Interviewer: An aromatic phenylalanine lies among the charged side chains on a helical face of Ribonuclease 3, our target.

The target sequence is MPHINSHTEQYISKLQDTLNYKFKNIDTLKEALTHSSYANESKNKKIKYNERLEFLGDSVLSLVISEYIFLKYKHLPEGELTKVRANVVCEASLAAQGRQIDIGQYLFLGRGEEFTGGRHRESILADAFEAVIGAIYIDGGIEKAKAFILSHFLESIDLATKGTLFRDYKTHLQELLQSKTSQKISYNVVKEHGPDHNKSFDVEVLIGDKVIGRGSGKSKKEAEQRAAEEAIKRG

The starting minibinder, 76 residues long, is MSEADRRLEAEAIRLAKVAKRQGEKSMEVLRLKFDLAVLVEKLEQAETEEDKRRYARQIRETIAALRRVLRRDAAQ

Predicted starting complex, target first:
Amino acid sequence: MPHINSHTEQYISKLQDTLNYKFKNIDTLKEALTHSSYANESKNKKIKYNERLEFLGDSVLSLVISEYIFLKYKHLPEGELTKVRANVVCEASLAAQGRQIDIGQYLFLGRGEEFTGGRHRESILADAFEAVIGAIYIDGGIEKAKAFILSHFLESIDLATKGTLFRDYKTHLQELLQSKTSQKISYNVVKEHGPDHNKSFDVEVLIGDKVIGRGSGKSKKEAEQRAAEEAIKRG
Amino acid sequence: MSEADRRLEAEAIRLAKVAKRQGEKSMEVLRLKFDLAVLVEKLEQAETEEDKRRYARQIRETIAALRRVLRRDAAQ
């Protein structure tokens, strides 16, 4: 079992509020928050860590999301439903959900893993979020797990059905326009401003000679993404 | 739990990770993964040797089925 002190107990209570779920057996939640590095560094070989709960949580999540999108989006063919689910439940999406509830601050990590930044690592956050789903399923059953999952993923599902979940607008614009024209898409930096350590970039996106979008950002790549986003929204 | 049971659970978890990396292209994959996860938990909780043997057999059968479906899906 993870080591517990007064601060950990206070944090665990706060996490339950954020999850909107009160555990009957709090040890199940603590197991979900325990990375294998913590257990591996412990002399107590009975410490449970989150891999089995992650495994269960992955399965519960996929089934719940698939059922939801199948029933909600009856017009979408199987290939599109599969793509939507894959995007919604991928590592990056799960890590983003974990960050929204600040799951990293509740993790039990080994000292080596902590030192190398494990508390912020995308894979660890994603795995822990799935493990929490598994924990809610074990403690509260499928209906509690479904309520939790849907409360966190409805926006992601909607964005994924629209092709905008990850906001790679440059790639999306390229794909959209390639089907309509052979003209080249290009990006032009039209202005740089601000001090060297905090520069801003104004970018235009063009098809041939025609400006079709504009954006600004703290890097050329960010400004290009915003220009592509505007072009998509116009057209 | 025996060493053999632990190896079987580890194989089940590894295969589920492979399925996730492959993209989980069909509902059959999702159902088999779910069944596998439930069976692994049942094996962990089993109290009699008869139940342990039954769940271990079911896990092996489910692993085999999942591998077949993953190979089929990878060929597409």

How do they meet?

Designer: Every structure and binding effect here is a computed estimate, plausible but unmeasured. That phenylalanine, target Phe55, is covered by Ile13 and Ala16 from the binder's first helix and Ala37 and Val40 from its second. Binder Lys20 and Lys33 pair with target Asp58, binder Glu41 pairs with target Arg52, and binder Phe34 rests on target Val60 and Leu63.

Interviewer: Does K20Y make a better, worse or equivalent binder?

Designer: A worse one, by prediction. Lys20, on the first helix, forms a salt bridge with target Asp58. Tyrosine cannot supply that positive charge, which may be why the variant has no reliable placement on the target.

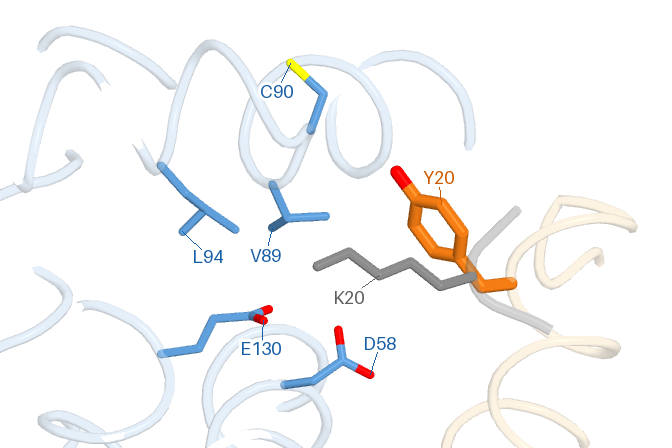
K20Y is shown near target Asp58 and Glu130, with the old side chain gray, the new one orange and target residues blue. The close-ups each come from a single predicted structure, whose polar contacts are dashed; the text follows the consensus of the predictions, so the two can differ.

Interviewer: Does binding rise after K25Y?

Designer: No, it is predicted to fall. Lys25 sits in the binder's loop and only grazes target Glu78. With tyrosine the binding arrangement becomes uncertain, and so faint an original contact does not explain why.

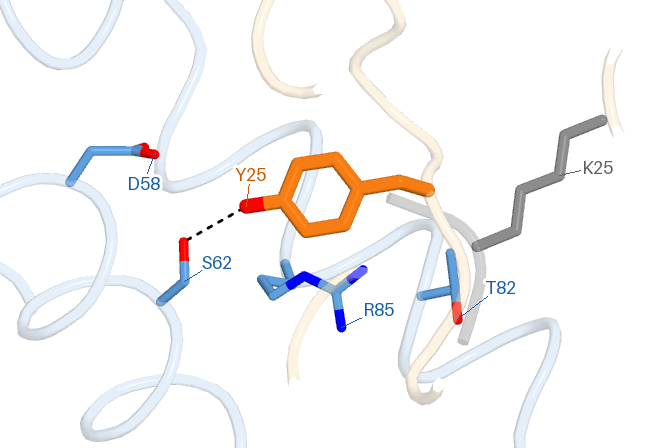
K25Y is shown with target Asp58, Ser62, Thr82 and Arg85.

Interviewer: Is binding preserved, improved or reduced by E9I?

Designer: Improved, in the prediction, so this becomes the best design so far. Glu9, on the first helix, brushes target Arg52, while isoleucine makes no consistent target contact. The contacts leave the gain unexplained.

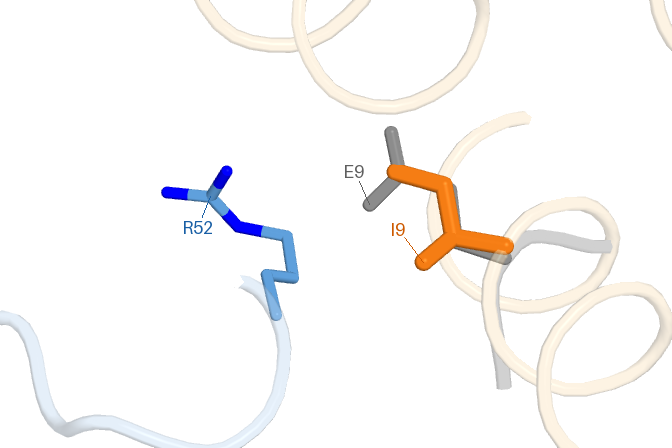
E9I is shown with target Arg52.

Interviewer: I'm worried F34V might wreck binding. Should I be?

Designer: Yes, binding is predicted to worsen greatly. Phe34, on the second helix, now lies against target Ser59, Val60, Leu63 and Tyr137. Valine is hydrophobic too, but probably too short to fill this largely nonpolar patch, and no dependable complex emerges.

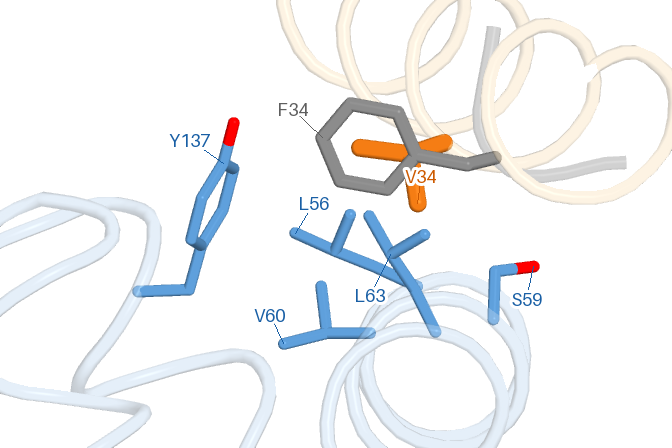
F34V is shown with target Ser59, Val60, Leu63 and Tyr137.

Interviewer: After E44L, how does the binder compare with the best design so far?

Designer: It is expected to bind comparably, and the change is not kept. Glu44, on the second helix, both leans on target Arg52 and forms a salt bridge with it. Leucine retains only the packing, which suggests that this charge pair is dispensable.

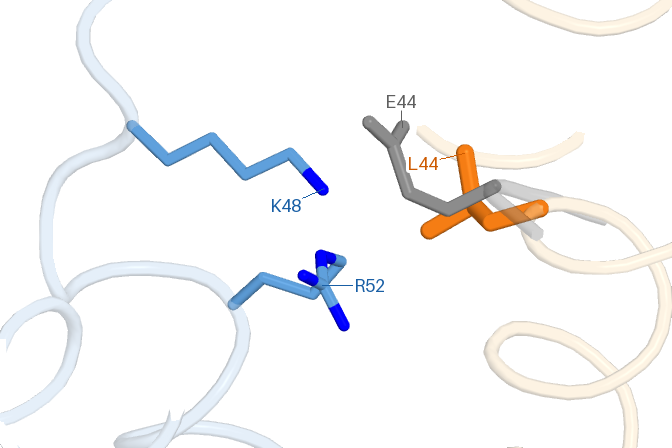
E44L is shown with target Lys48 and Arg52.

Interviewer: How would you rate I9A: better, worse or equivalent?

Designer: Worse for predicted binding, so Ile9 stays. Neither side chain holds a steady target contact. Elsewhere, binder Leu30 gains contact with target Arg85, but binder Lys33 leaves target Ser59 and binder Glu44 loses its bridge to target Arg52. The cost may therefore be indirect.

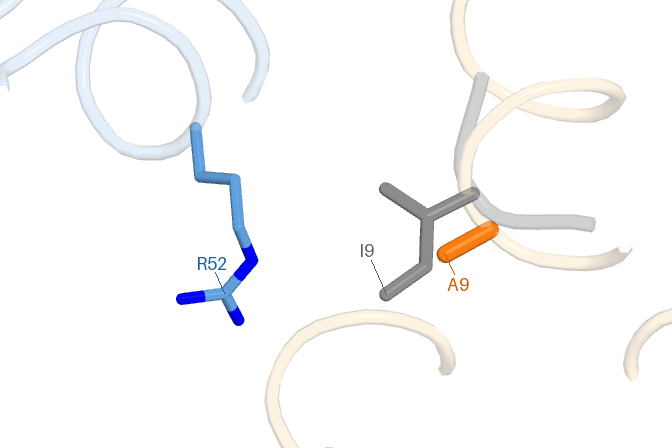
I9A is shown with target Arg52.

Interviewer: Does L30Y raise binding?

Designer: No, modelled binding falls steeply. Leu30, on the second helix, sits against target Ser62, whereas the tyrosine variant cannot be placed with confidence. Its larger, rigid ring may not fit between the helices.

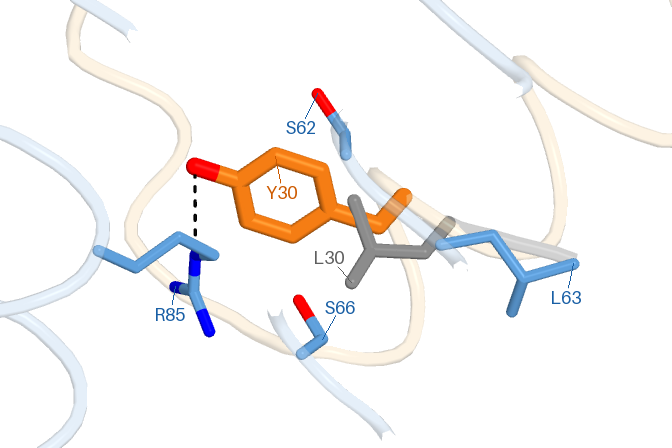
L30Y is shown with target Ser62, Leu63, Ser66 and Arg85.

Interviewer: Does M27T preserve, improve or reduce binding?

Designer: It reduces predicted binding. Met27, early in the second helix, reaches target Ser66, and with threonine the docking is uncertain. Threonine is shorter and branches close to the backbone, which helices tolerate less well, so either reach or helix stability could be responsible.

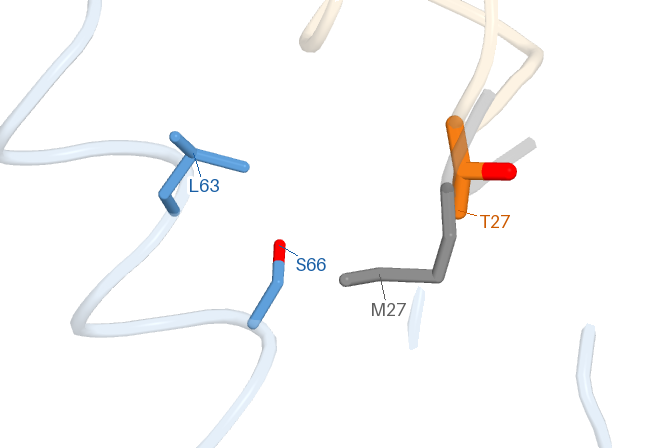
M27T is shown with target Leu63 and Ser66.

Interviewer: Should I worry about L36Y?

Designer: Yes, binding is expected to be far weaker. Leu36, on the second helix, only skims target Phe55, yet tyrosine leaves the binder without a convincing bound position. Crowding is a possible cause, since a light contact need not mean there is spare room.

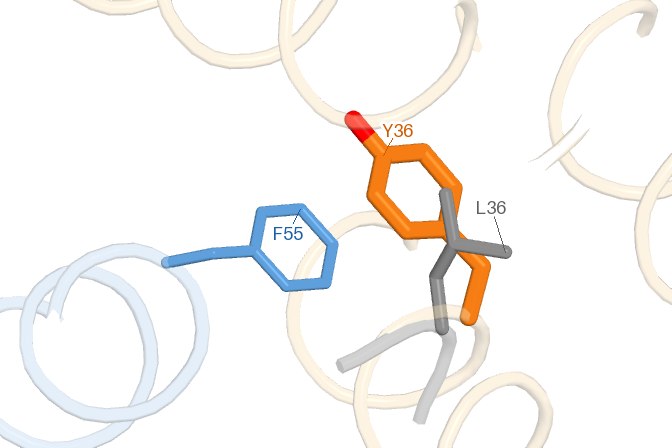
L36Y is shown with target Phe55.

Interviewer: How does E44A compare with the best design so far?

Designer: It is predicted to bind far better, and we carry E9I+E44A forward. Alanine gives up the salt bridge to target Arg52 but still touches that residue. Binder Ile13 gains packing against target Glu51, and binder Leu30 against target Arg85. Leucine also removes the charge here, without benefit, so alanine's small size probably matters, perhaps by letting the helices settle more snugly.

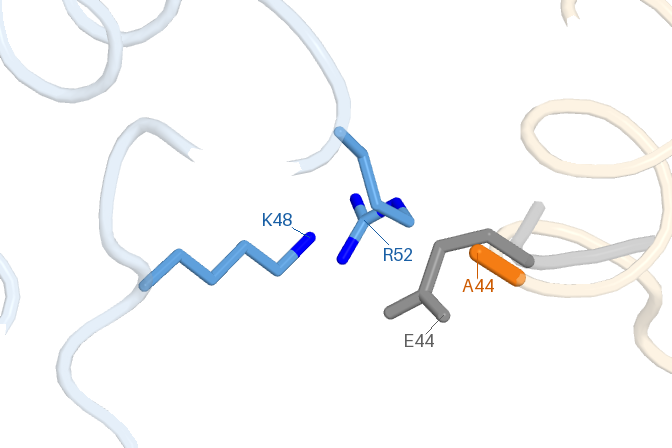
E44A is shown with target Lys48 and Arg52.

Interviewer: On this background, is K20Y better, worse or equivalent?

Designer: Far worse for computed binding. Binder Lys20 now bridges target Asp58 and Glu130, while tyrosine merely brushes target Cys90. Binder Met27 picks up target Ser66, but binder Leu30 loses target Ser62. Both steps at this position suggest that the acidic patch wants a positive partner.

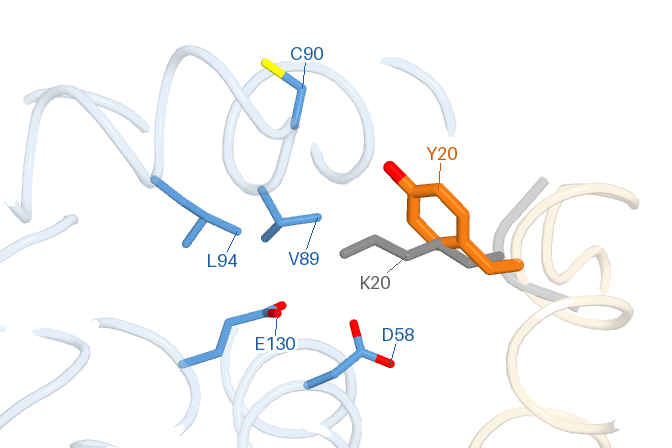
K20Y is shown with target Asp58, Cys90 and Glu130.

Interviewer: Does binding go up with I9Y?

Designer: No, it is predicted to drop. Binder Ile9 by now rests on target Arg52. Tyrosine keeps that contact and adds target Glu51, but binder Ile13 loses Glu51 and binder Val40 loses Arg52. The ring seems to gain contact at its neighbors' expense.

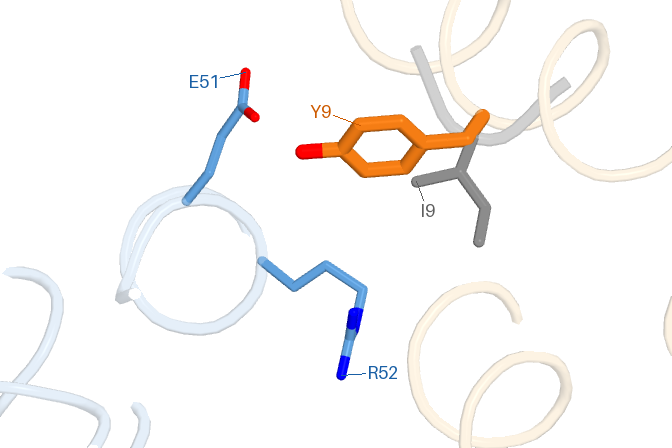
I9Y is shown with target Glu51 and Arg52.

Interviewer: Following A16G, is binding preserved, improved or reduced?

Designer: Predicted binding improves, and the change joins the best design so far. Ala16, on the first helix, presses against target Phe55, which glycine hardly reaches. Binder Lys33 gains contact with that ring as binder Val40 loses it. Glycine usually costs helix stability, but removing the methyl group may let the binder seat differently around Phe55.

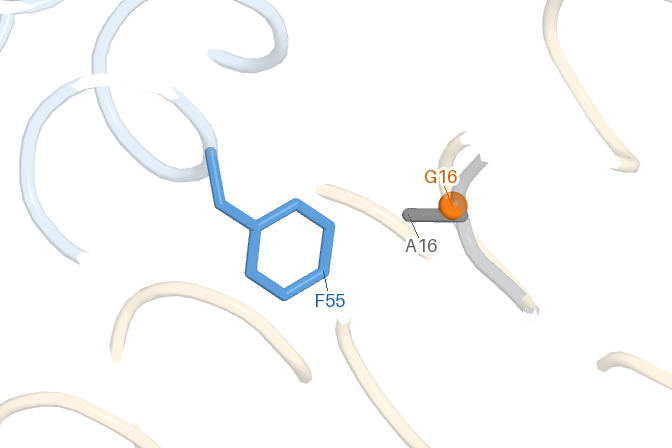
A16G is shown with target Phe55.

Interviewer: Could I13Y wreck binding?

Designer: Yes, the prediction is a large loss. Ile13, on the first helix, nestles against target Glu51, Arg52 and Phe55, and tyrosine loses Arg52. Binder Ile9 also parts from Arg52, and binder Lys33 from Phe55, so the extra bulk probably disturbs the surrounding fit.

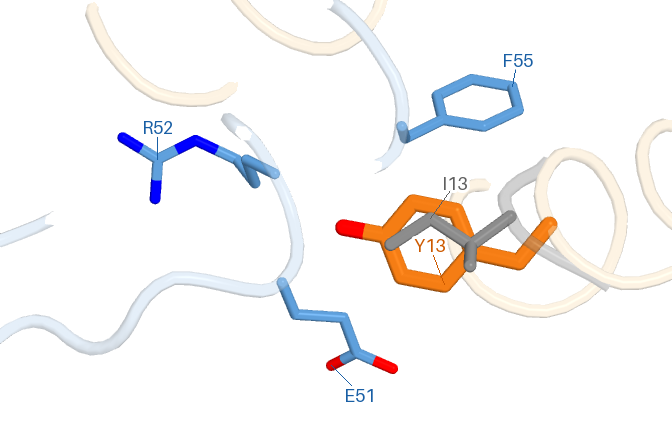
I13Y is shown with target Glu51, Arg52 and Phe55.

Interviewer: Where does R31M stand against the best design so far?

Designer: Its modelled binding is about the same, so Arg31 stays. On the second helix, methionine settles onto target Leu63, which arginine scarcely meets. Binder Leu30 loses its own contact with Leu63, however, so the exchange may simply cancel out.

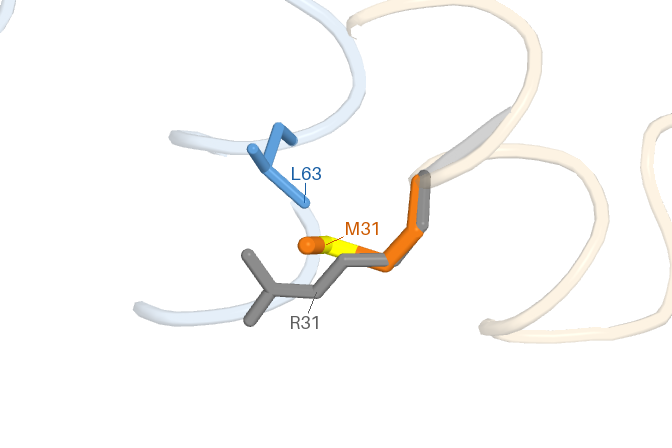
R31M is shown with target Leu63.

Interviewer: Is L30V a better, worse or equivalent binder?

Designer: Equivalent, as predicted, and Leu30 is retained. Valine keeps leucine's contacts with target Ser62 and Leu63 but misses target Arg85. New hydrogen bonds from binder Glu24 and Lys33 to Ser62 may compensate.

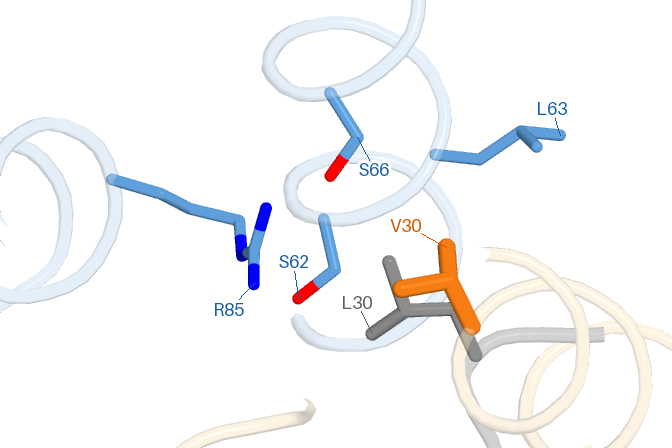
L30V is shown with target Ser62, Leu63 and Arg85.

Interviewer: Does binding increase after K33N?

Designer: No, it is expected to fall sharply. Lys33, on the second helix, lies along target Phe55 and Ser59 and offers its charge to target Asp58. Asparagine, short and neutral, makes only glancing contact with them, which likely explains the loss. Binder Leu30 also leaves target Leu63 and Arg85. Added packing by binder Lys20 on Asp58 and binder Val40 on Phe55 does not make up for it.

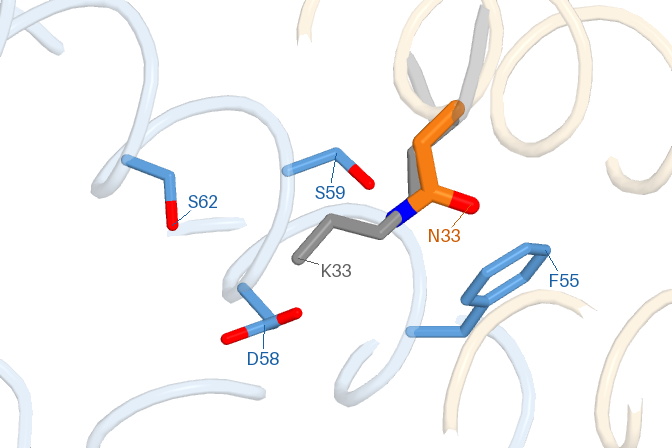
K33N is shown with target Phe55, Asp58 and Ser59.

Interviewer: With Gly16 and Ala44 in the binder, does L30Y preserve, improve or reduce binding?

Designer: It greatly reduces predicted binding here too. Tyrosine keeps target Ser62 and Arg85, adds Ser66 and forms a hydrogen bond to Arg85. Yet it loses leucine's contact with target Leu63, and binder Lys33 comes off target Phe55. A new hydrogen bond apparently cannot repay the disrupted nonpolar packing.

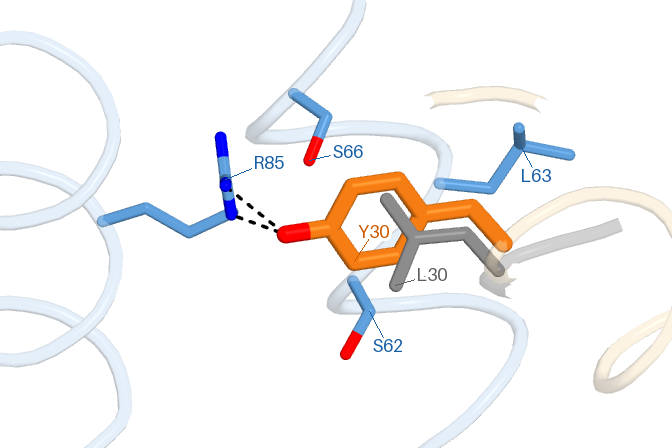
L30Y is shown with target Ser62, Leu63, Ser66 and Arg85.

Interviewer: Which design ranks highest overall?

Designer: E9I+A16G+E44A, which is predicted to bind far better than the start and has a confidently modelled interface.

Its sequence is MSEADRRLIAEAIRLGKVAKRQGEKSMEVLRLKFDLAVLVEKLAQAETEEDKRRYARQIRETIAALRRVLRRDAAQ

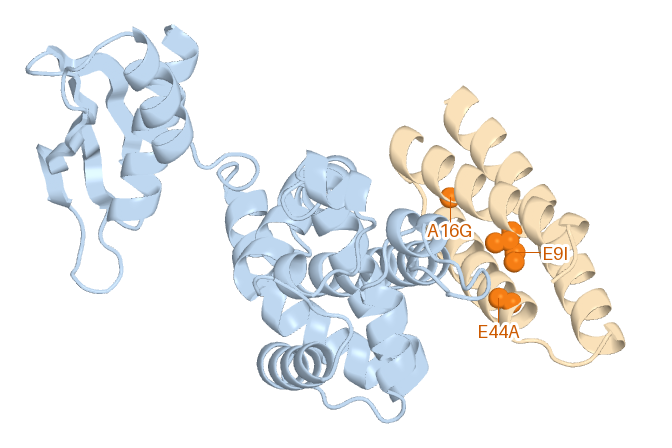
The whole final complex is shown with the target pale blue, the binder pale orange and the side chains that differ from the start as orange spheres.

Interviewer: So what does this target want from a binder?

Designer: The predictions favor a close nonpolar fit around target Phe55, supplied by binder Ile13, Leu36, Ala37 and the long stem of Lys33, with glycine preferred to alanine at position 16. They also favor positive charge facing the acidic patch, with binder Lys20 reaching target Asp58, Glu130 and the backbone of Val89, and binder Lys33 sharing Asp58. Binder Phe34 provides the large ring for the surface around target Val60, Leu63 and Tyr137.

Near target Arg52, binder Glu41 keeps its salt bridge, though no step probes it. Among the variants compared, binder position 44 does best with alanine and position 9 with isoleucine, while position 30 accepts leucine or valine.

The predictions disfavor shortening binder Met27 to threonine, Lys33 to asparagine or Phe34 to valine, and they disfavor tyrosine at positions 9, 13, 20, 25, 30 and 36. On this face, they reward side chains that leave their neighbors well seated, even when a larger one could add a contact of its own.